Engineer: The target is a UBN2 domain-containing protein from Hibiscus trionum, possibly just one domain of it. The site is a mostly helical surface, and the binder is a nanobody.

Target sequence: MSSCKDAKEVWDKLEVTYEGTNEVNETKIGLLNLKYENFKMEPDEDVTNMFDRFSTITNELKGYGEIISEDKLVRKLLYSLPESWDSKKTAIIEAKNLKTLKLDELMGSLLTLEIMKK

Starting nanobody: QVQLQESGGGLVQAGGSLRLSCAGSGRGLTFKVVAWFRQAPGKEREFVSSIMLTDGIIVYRDSVKGRFTIARDNAANAVYLQMNSLKPEDTAVYYCAASFKGLNRYYWGQGTQVTVSS

Predicted starting complex, target first:
């Protein structure tokens, strides 16, 4: 059996084949959806770090063609906040129309509350 | 010791423009979030705009959308707020608030007065 004469060429071929298979892509999408469904703000995490982690998941899903509507993203983020945010969630819901609330508006409200420490 | 300094405030006629700048004094610090707030006499401090430097997310309060632009000045290690089409209701002391990568708190500037005459 002839040995591979170009290790880079072999690695490049394996990488393309592995990443291009339907089974590998379905596994990656499944893992990302699990991360999305289980997403919660971590203890003592600030709003920026939480949103960074959330955006990483949704951007990777988008890269696989899995687009989540903005209203679902807004609701998911709201329900990912811990109980310590319950009064702040209520204030946002009362002050905003959840049907039309945009993701950046939600983030601005969360940042405002965090920065003002009310 | 971390300090924030606002500059660029002043007196301007309605319809005019001003450019506010927020600069940090600490060596080796990288902005994580910069937000602008304003406070008119007898009113509570209110959110104006923010930028999350990690992913470039920008938020504006509705009343300033299309008139104000927040942006990073990489050359100056600063964030500016370009304020166009100014109105008398924009009269306030403007404060920047910021967090930095690796630090777990928010810092406030001392404020810069913006006065818009009719």
């Amino acid at each position: 059996m002839s040995s591979c004469k170009d290790a880079k060429e072999v690695w490049d071929k394996l990488e393309v084949t592995y990443e291009g298979t339907n089974e590998v892509n379905e596994t990656k999408i499944g893992l990302l959806n699990l991360k999305y469904e289980n997403f919660k703000m971590e203890p003592d995490e600030d709003v920026t770090n939480m949103f960074d982690r959330f955006s990483t998941i949704t951007n990777e899903l988008k890269g696989y063609g899995e687009i989540i509507s903005e209203d679902k993203l807004v609701r998911k983020l709201l329900y990912s906040l811990p109980e310590s945010w319950d009064s702040k969630k209520t204030a946002i819901i009362e002050a905003k129309n959840l049907k039309t609330l945009k993701l950046d508006e939600l983030m601005g409200s969360l940042l405002t509350l965090e920065i003002m420490k009310k | 010791q971390v300090q924030l300094q606002e500059s660029g405030g002043g007196l301007v006629q309605a319809g005019g423009s001003l450019r506010l700048s927020c600069a940090g004094s600490g060596r080796g610090l990288t902005f994580k979030v910069v937000a602008w707030f304003r406070q008119a006499p007898g009113k509570e401090r209110e959110f104006v705009s923010s930028i999350m430097l990690t992913d470039g997310i920008i938020v504006y309060r509705d009343s300033v959308k299309g008139r104000f632009t927040i942006a990073r000045d990489n050359a100056a290690n600063a964030v500016y707020l370009q304020m166009n089409s100014l109105k008398p209701e924009d009269t306030a002391v403007y404060y920047c608030a910021a967090s930095f990568k690796g630090l777990n708190r928010y810092y406030w500037g001392q404020g810069t007065q913006v006065t818009v005459s009719s």

Analyst: Every structure and outcome here is a computational prediction, not an assay result. Numbering is sequential along each chain, with no antibody scheme. The target offers hydrophobic Phe51, Met107, Leu111, Ile115 and Met116 among acidic residues such as Asp46, Asp52 and Glu114.

Engineer: What do S50N in CDR2 and Y106S in CDR3 do to the nanobody?

Analyst: They are predicted to diminish binding sharply. Binder Ser50 only grazes target Leu111, whereas Tyr106 rests against target Glu114 and Ile115 and hydrogen-bonds to the glutamate. Serine probably cannot reach as far, but the design has no reliable pose to confirm that.

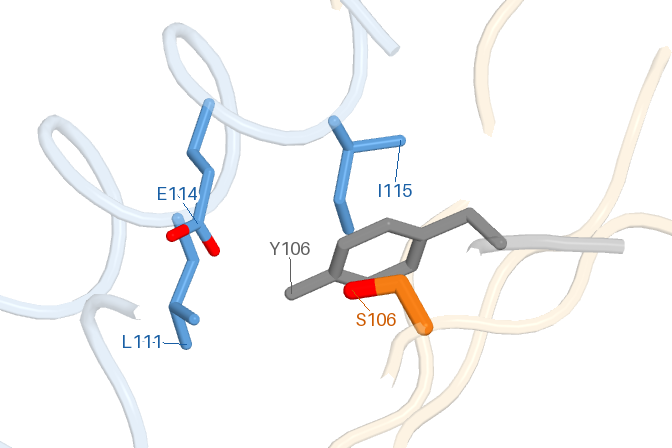
Y106S is shown near target Leu111, Glu114 and Ile115, with the old side chain gray, the new one orange and target residues blue. Throughout, dashed lines are the polar contacts of just the one model drawn; the discussion ignores those that don't recur across predictions.

Engineer: And I58V with Y106W?

Analyst: This design is expected to be a far weaker binder than the start, and its placement is uncertain. Ile58 in CDR2 hardly meets target Asp104. Tryptophan keeps position 106 aromatic but adds bulk and lacks the hydroxyl, which may spoil the fit against target Glu114.

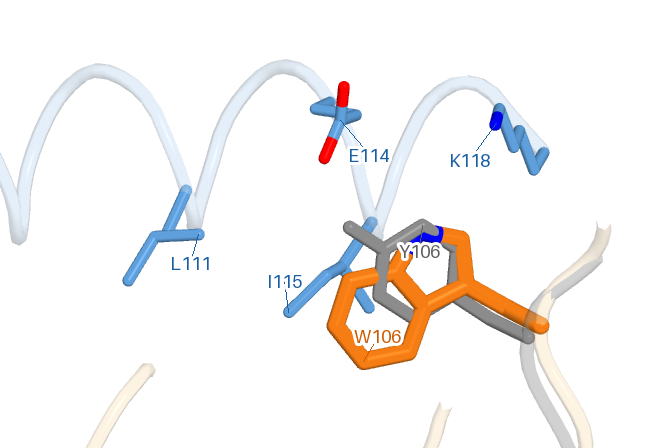
Y106W is shown with target Leu111, Glu114, Ile115 and Lys118.

Engineer: What about V33I with Y106K?

Analyst: The pair is predicted to be strongly deleterious, with no dependable pose. Val33 in CDR1 sits against target Thr48, where isoleucine may be cramped, and lysine offers target Ile115 no flat ring. Either could be responsible.

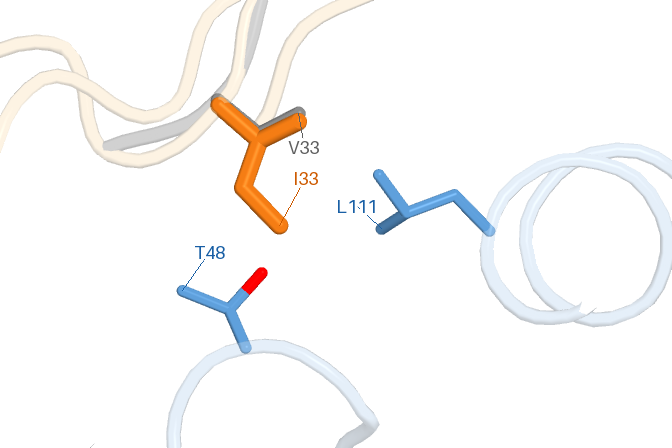
V33I is overlaid on the earlier pose beside target Thr48 and Leu111.

Engineer: How does S50R with Y106F fare?

Analyst: Predicted binding falls steeply, and the new contacts cannot be assigned. Phenylalanine keeps the ring but cannot hydrogen-bond to target Glu114, while arginine brings a bulky charge near target Leu111. The hydroxyl's own worth therefore stays unknown.

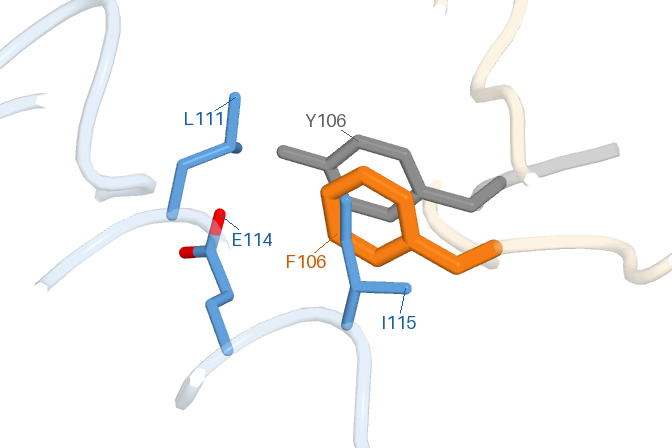
Y106F appears beside target Leu111, Glu114 and Ile115.

Engineer: What happens with L103E and N104S in CDR3?

Analyst: They are predicted to be neutral. Neither position holds a steady target contact before or after, which may explain the tolerance. The start remains the running best.

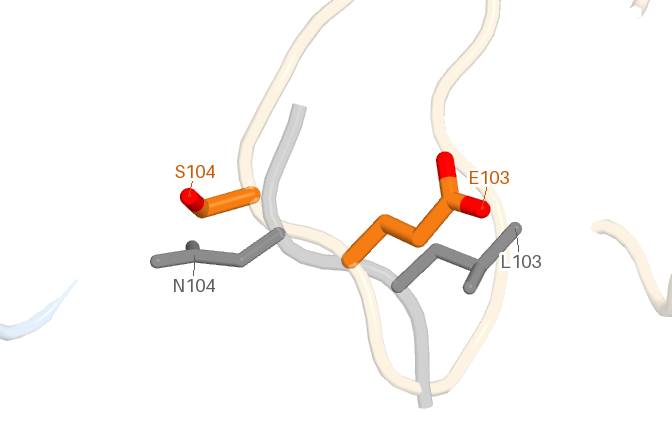
L103E and N104S are shown with no target residue close enough to draw.

Engineer: And D55L alone, in CDR2?

Analyst: It is predicted to boost binding. Binder Asp55 puts a negative charge close to target Asp52, whereas leucine nestles against that residue. Replacing repulsion with an uncharged contact is the likely benefit, and D55L enters the running best.

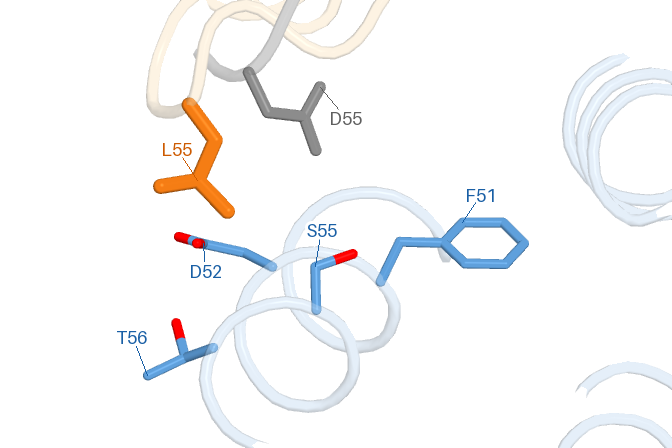
D55L is shown among target Phe51, Asp52, Ser55 and Thr56.

Engineer: From there, what do K32F and L55F do?

Analyst: They are expected to give a much weaker binder, without a trustworthy pose. Lys32 in CDR1 forms a salt bridge with target Asp46 and touches Thr48. Phenylalanine cannot keep that bridge, a plausible cost, though the new ring at binder position 55, near target Asp52, may also matter.

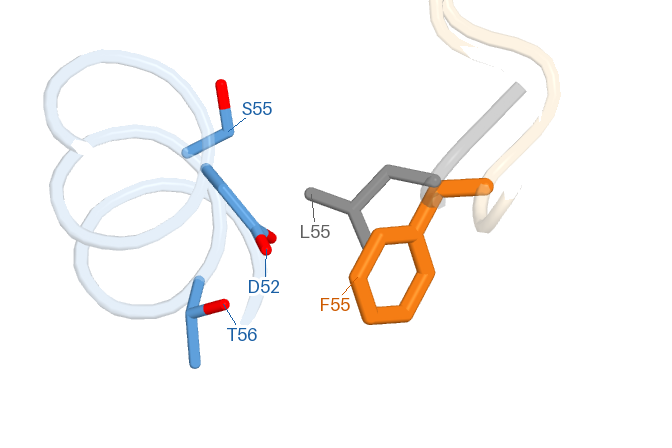
L55F is overlaid on the earlier pose near target Asp52, Ser55 and Thr56.

Engineer: What about M52N with L55K?

Analyst: These are predicted to diminish binding greatly. Met52 in CDR2 lies against target Thr48, Phe51, Met107 and Leu111, a largely hydrophobic patch that short, polar asparagine probably covers poorly. Lysine also replaces the leucine touching target Asp52, and no clear pose emerges.

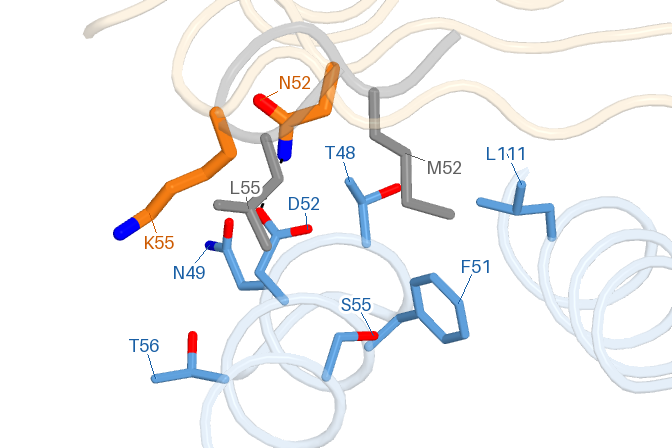
M52N and L55K are shown with target residues including Thr48, Phe51, Asp52 and Leu111.

Engineer: And V33Q with R105E?

Analyst: The prediction is strongly deleterious, with the placement unresolved. Glutamine is longer and more polar than the valine against target Thr48. Arg105 in CDR3 has no lasting contact, but reversing its charge could disfavor an acidic site.

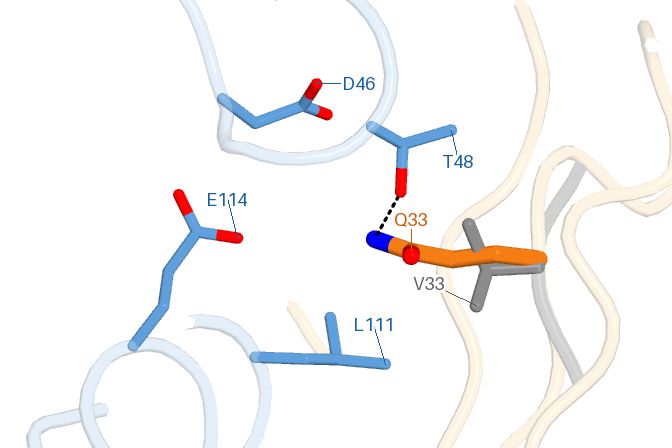
V33Q appears with target Asp46, Thr48, Leu111 and Glu114.

Engineer: How about V33Y with L103R?

Analyst: A far weaker binder is expected, again without a credible pose. Binder Leu103 makes no stable contact, so suspicion leans toward tyrosine crowding the space valine occupies beside target Thr48.

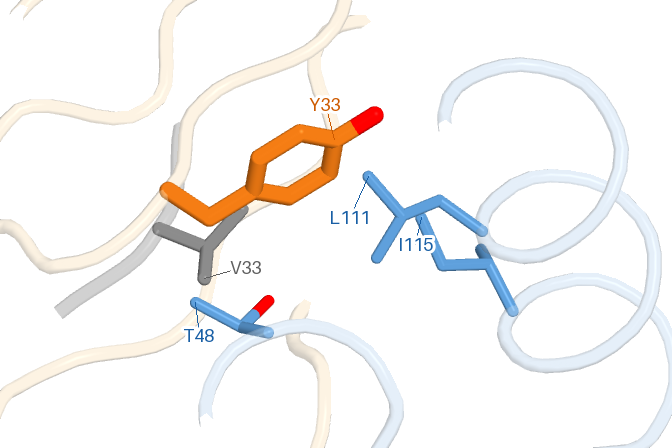
V33Y is shown near target Thr48, Leu111 and Ile115.

Engineer: What does V59Y do in CDR2?

Analyst: It is predicted to be neutral. Valine touches target Asp104 and Met107, while tyrosine finds no steady partner. The contacts do not explain why that loss is tolerated, and the running best keeps valine.

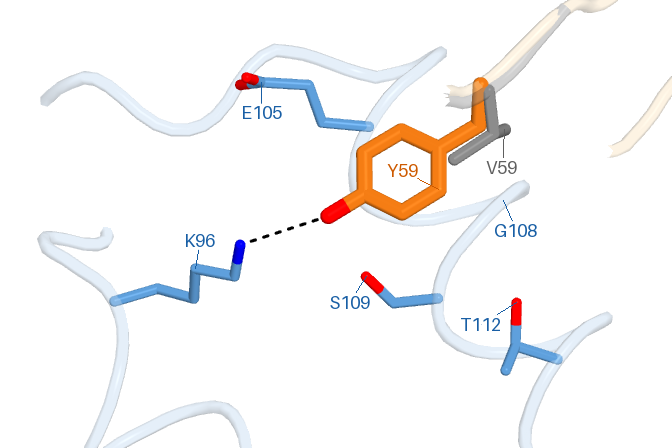
V59Y is shown with the old binder overlaid on the new pose, near target Glu105, Gly108, Ser109 and Thr112.

Engineer: And T54K with L103E?

Analyst: Together they are predicted to be beneficial, and both join the running best. In CDR2, Thr54 only brushes target Asp52, whereas lysine lies against it, and framework Phe37 gains contact with target Met116. Binder position 103 still has no steady partner, so fuller contact at 54 is a plausible cause, though it is not isolated.

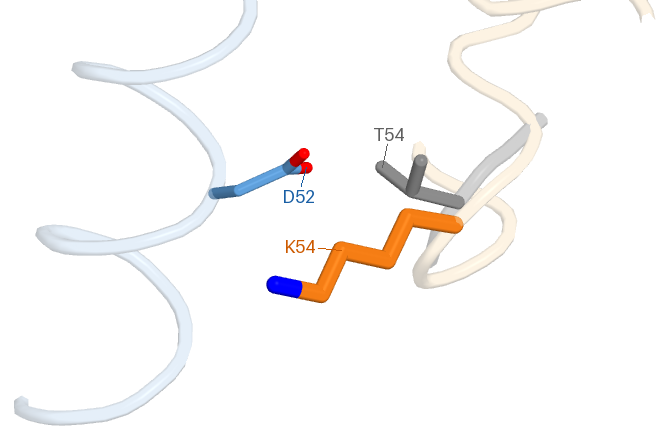
T54K is shown beside target Asp52.

Engineer: What follows from M52F and K54F?

Analyst: This design is expected to be a stronger binder and becomes the running best. Binder Met52 by now touches only target Thr48 and Phe51; phenylalanine also reaches Met107 and Leu111, perhaps filling the hydrophobic patch better. Binder Phe54 keeps the contact with target Asp52. Elsewhere, binder Val33 and Ala97 pick up target Thr48 and Ile115 respectively, and binder Asn104 hydrogen-bonds to the backbone of target Asp44, while binder Tyr106 leaves target Lys118.

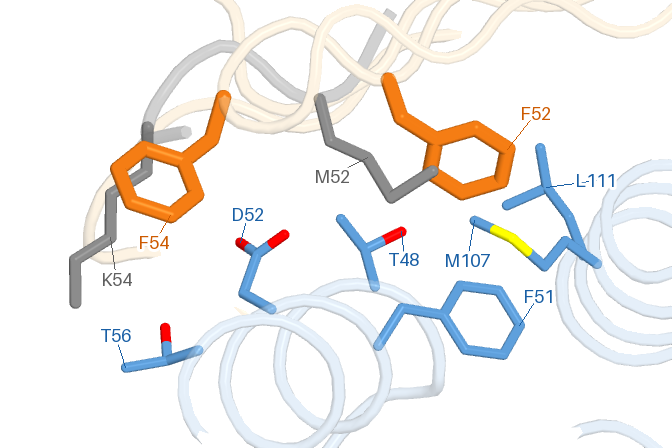
M52F and K54F are shown with target Thr48, Phe51, Asp52, Thr56, Met107 and Leu111.

Engineer: What about A35E with N104Y?

Analyst: They are predicted to diminish binding severely, leaving no convincing pose. Ala35 in CDR1 skims target Leu111 and Ile115, unfavorable neighbors for a charge. Binder Asn104 now hydrogen-bonds to target Asn49 and the Asp44 backbone, a geometry tyrosine probably cannot reproduce.

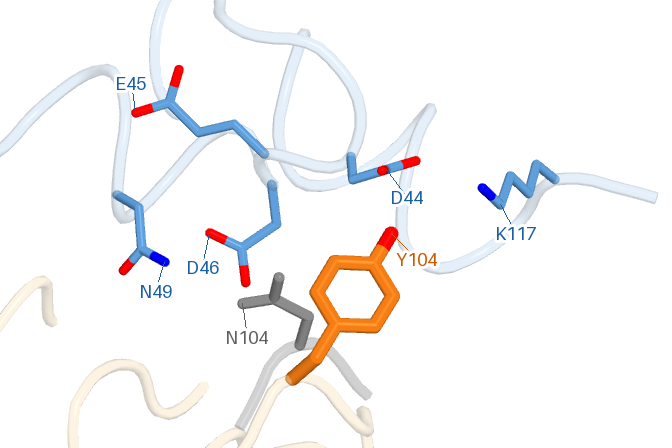
N104Y is overlaid on the earlier pose near target Asp44, Asp46 and Asn49.

Engineer: And F54N alone?

Analyst: Predicted binding is essentially unchanged. Asparagine meets target Asp52 as phenylalanine does, suggesting that this contact needs no ring. The running best retains Phe54.

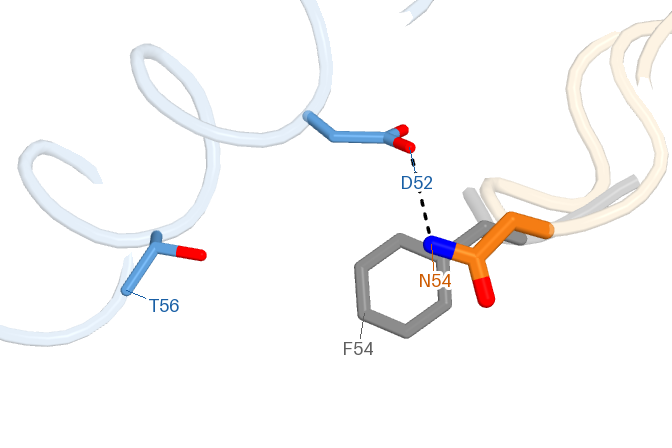
F54N appears beside target Asp52 and Thr56.

Engineer: How do I57M and V59I fare in CDR2?

Analyst: They are predicted to be deleterious. Binder position 57 shifts from target Met107 to Phe51, and position 59 trades target Gly108 for Met107 while keeping Asp104. Binder Lys65 gains a salt bridge to target Asp104, but binder Phe52, Leu55 and Asn104 lose their links to target Met107, Phe51 and Asn49 respectively. Those losses may outweigh the gain.

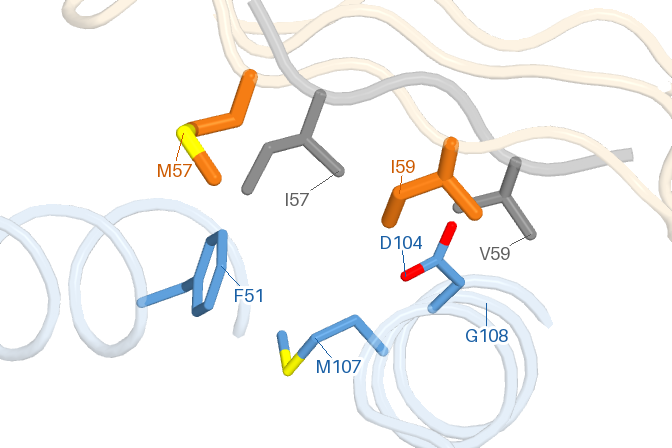
I57M and V59I are shown with target Phe51, Asp104, Met107 and Gly108.

Engineer: What about I57W with Y106E?

Analyst: A much weaker binder is expected, with no settled placement. Binder Tyr106 covers target Leu111 and Ile115 and hydrogen-bonds to Glu114, which glutamate would probably repel. Tryptophan may also be too large where isoleucine meets target Met107.

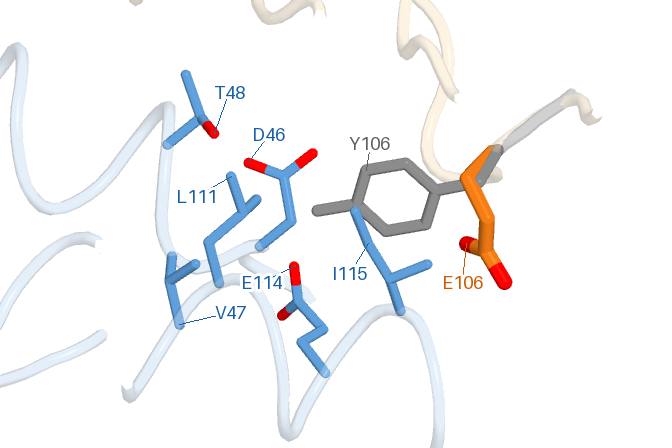
Y106E is overlaid on the earlier pose with target residues including Leu111, Glu114 and Ile115.

Engineer: And V33Y with F54T?

Analyst: Predicted binding drops heavily, and no pose is reliable. Threonine restores the starting residue near target Asp52, so the likelier problem is tyrosine replacing compact Val33 against target Thr48 and Leu111.

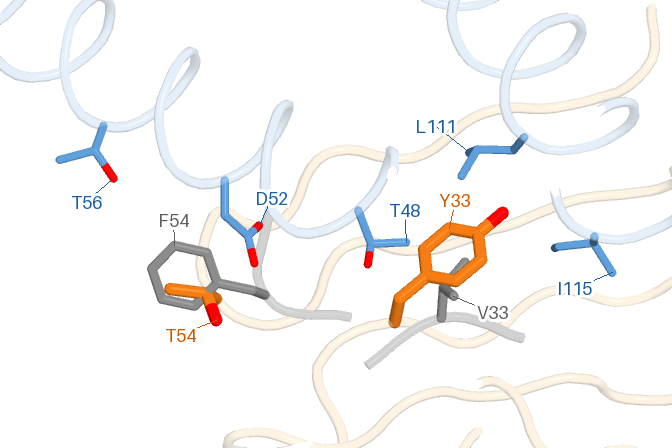
V33Y and F54T are shown with target Thr48, Asp52, Thr56, Leu111 and Ile115.

Engineer: What do L55Y and I57L do?

Analyst: They are predicted to boost binding, and both are kept. Binder Leu55 touches target Phe51 and Ser55; tyrosine instead stretches along the target helix over Asp52, Ser55, Thr56 and Asn59, hydrogen-bonding to Thr56. Binder Leu57 retains target Met107 and adds Phe51 and Asp104. A hydroxyl-bearing ring seems to suit that polar stretch while leucine covers the hydrophobic residues, though their contributions cannot be separated.

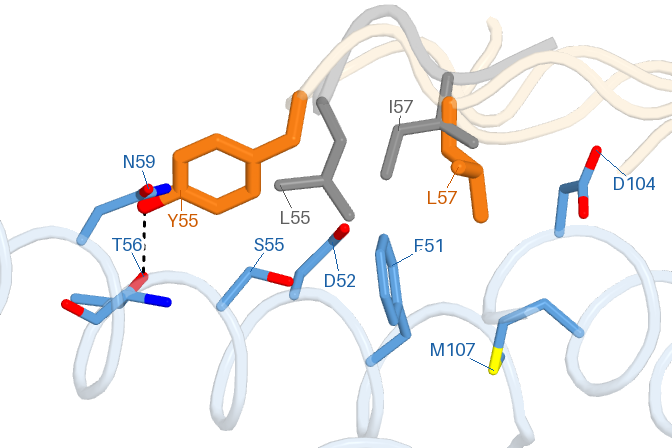
L55Y and I57L are shown with target Phe51, Asp52, Ser55, Thr56, Asn59, Asp104 and Met107.

Engineer: Which design is best overall?

Analyst: That last one, carrying M52F, T54F, D55Y, I57L and L103E. It is expected to be a far stronger binder than the start, and its interface is modelled with confidence.

Final nanobody: QVQLQESGGGLVQAGGSLRLSCAGSGRGLTFKVVAWFRQAPGKEREFVSSIFLFYGLIVYRDSVKGRFTIARDNAANAVYLQMNSLKPEDTAVYYCAASFKGENRYYWGQGTQVTVSS

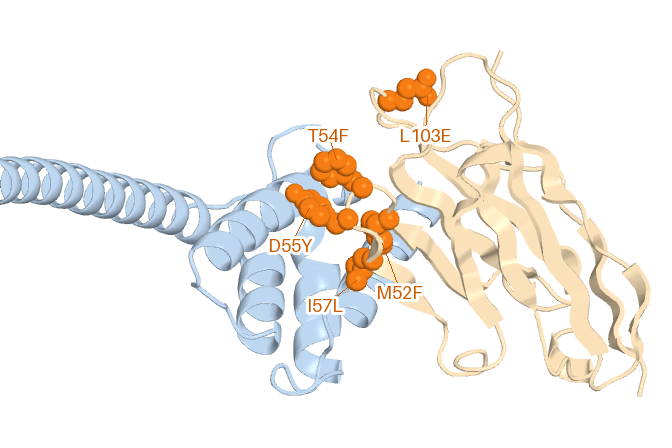
The final complex shows the target in pale blue and the binder in pale orange, with side chains that differ from the start as orange spheres.

Engineer: So what does this target want from a binder?

Analyst: The predictions favor a CDR2 with hydrophobic Phe52 and Leu57 over target Phe51, Met107 and Leu111, and an uncharged residue at 55, with tyrosine in the best design. Binder position 54 accepts phenylalanine or asparagine against target Asp52.

They also favor keeping the binder's Lys32 for its salt bridge, compact Val33 beside target Thr48, Asn104 for its hydrogen bonds and Tyr106 against target Glu114 and Ile115, although that evidence comes from paired mutations. Framework Phe37, Arg45 and Trp108 cover the area around target Ile115 and Met116, with no alternatives explored. What they suggest avoiding is negative charge facing target Asp52 or Glu114, extra bulk at binder position 33, and polar or charged replacements over the hydrophobic patch.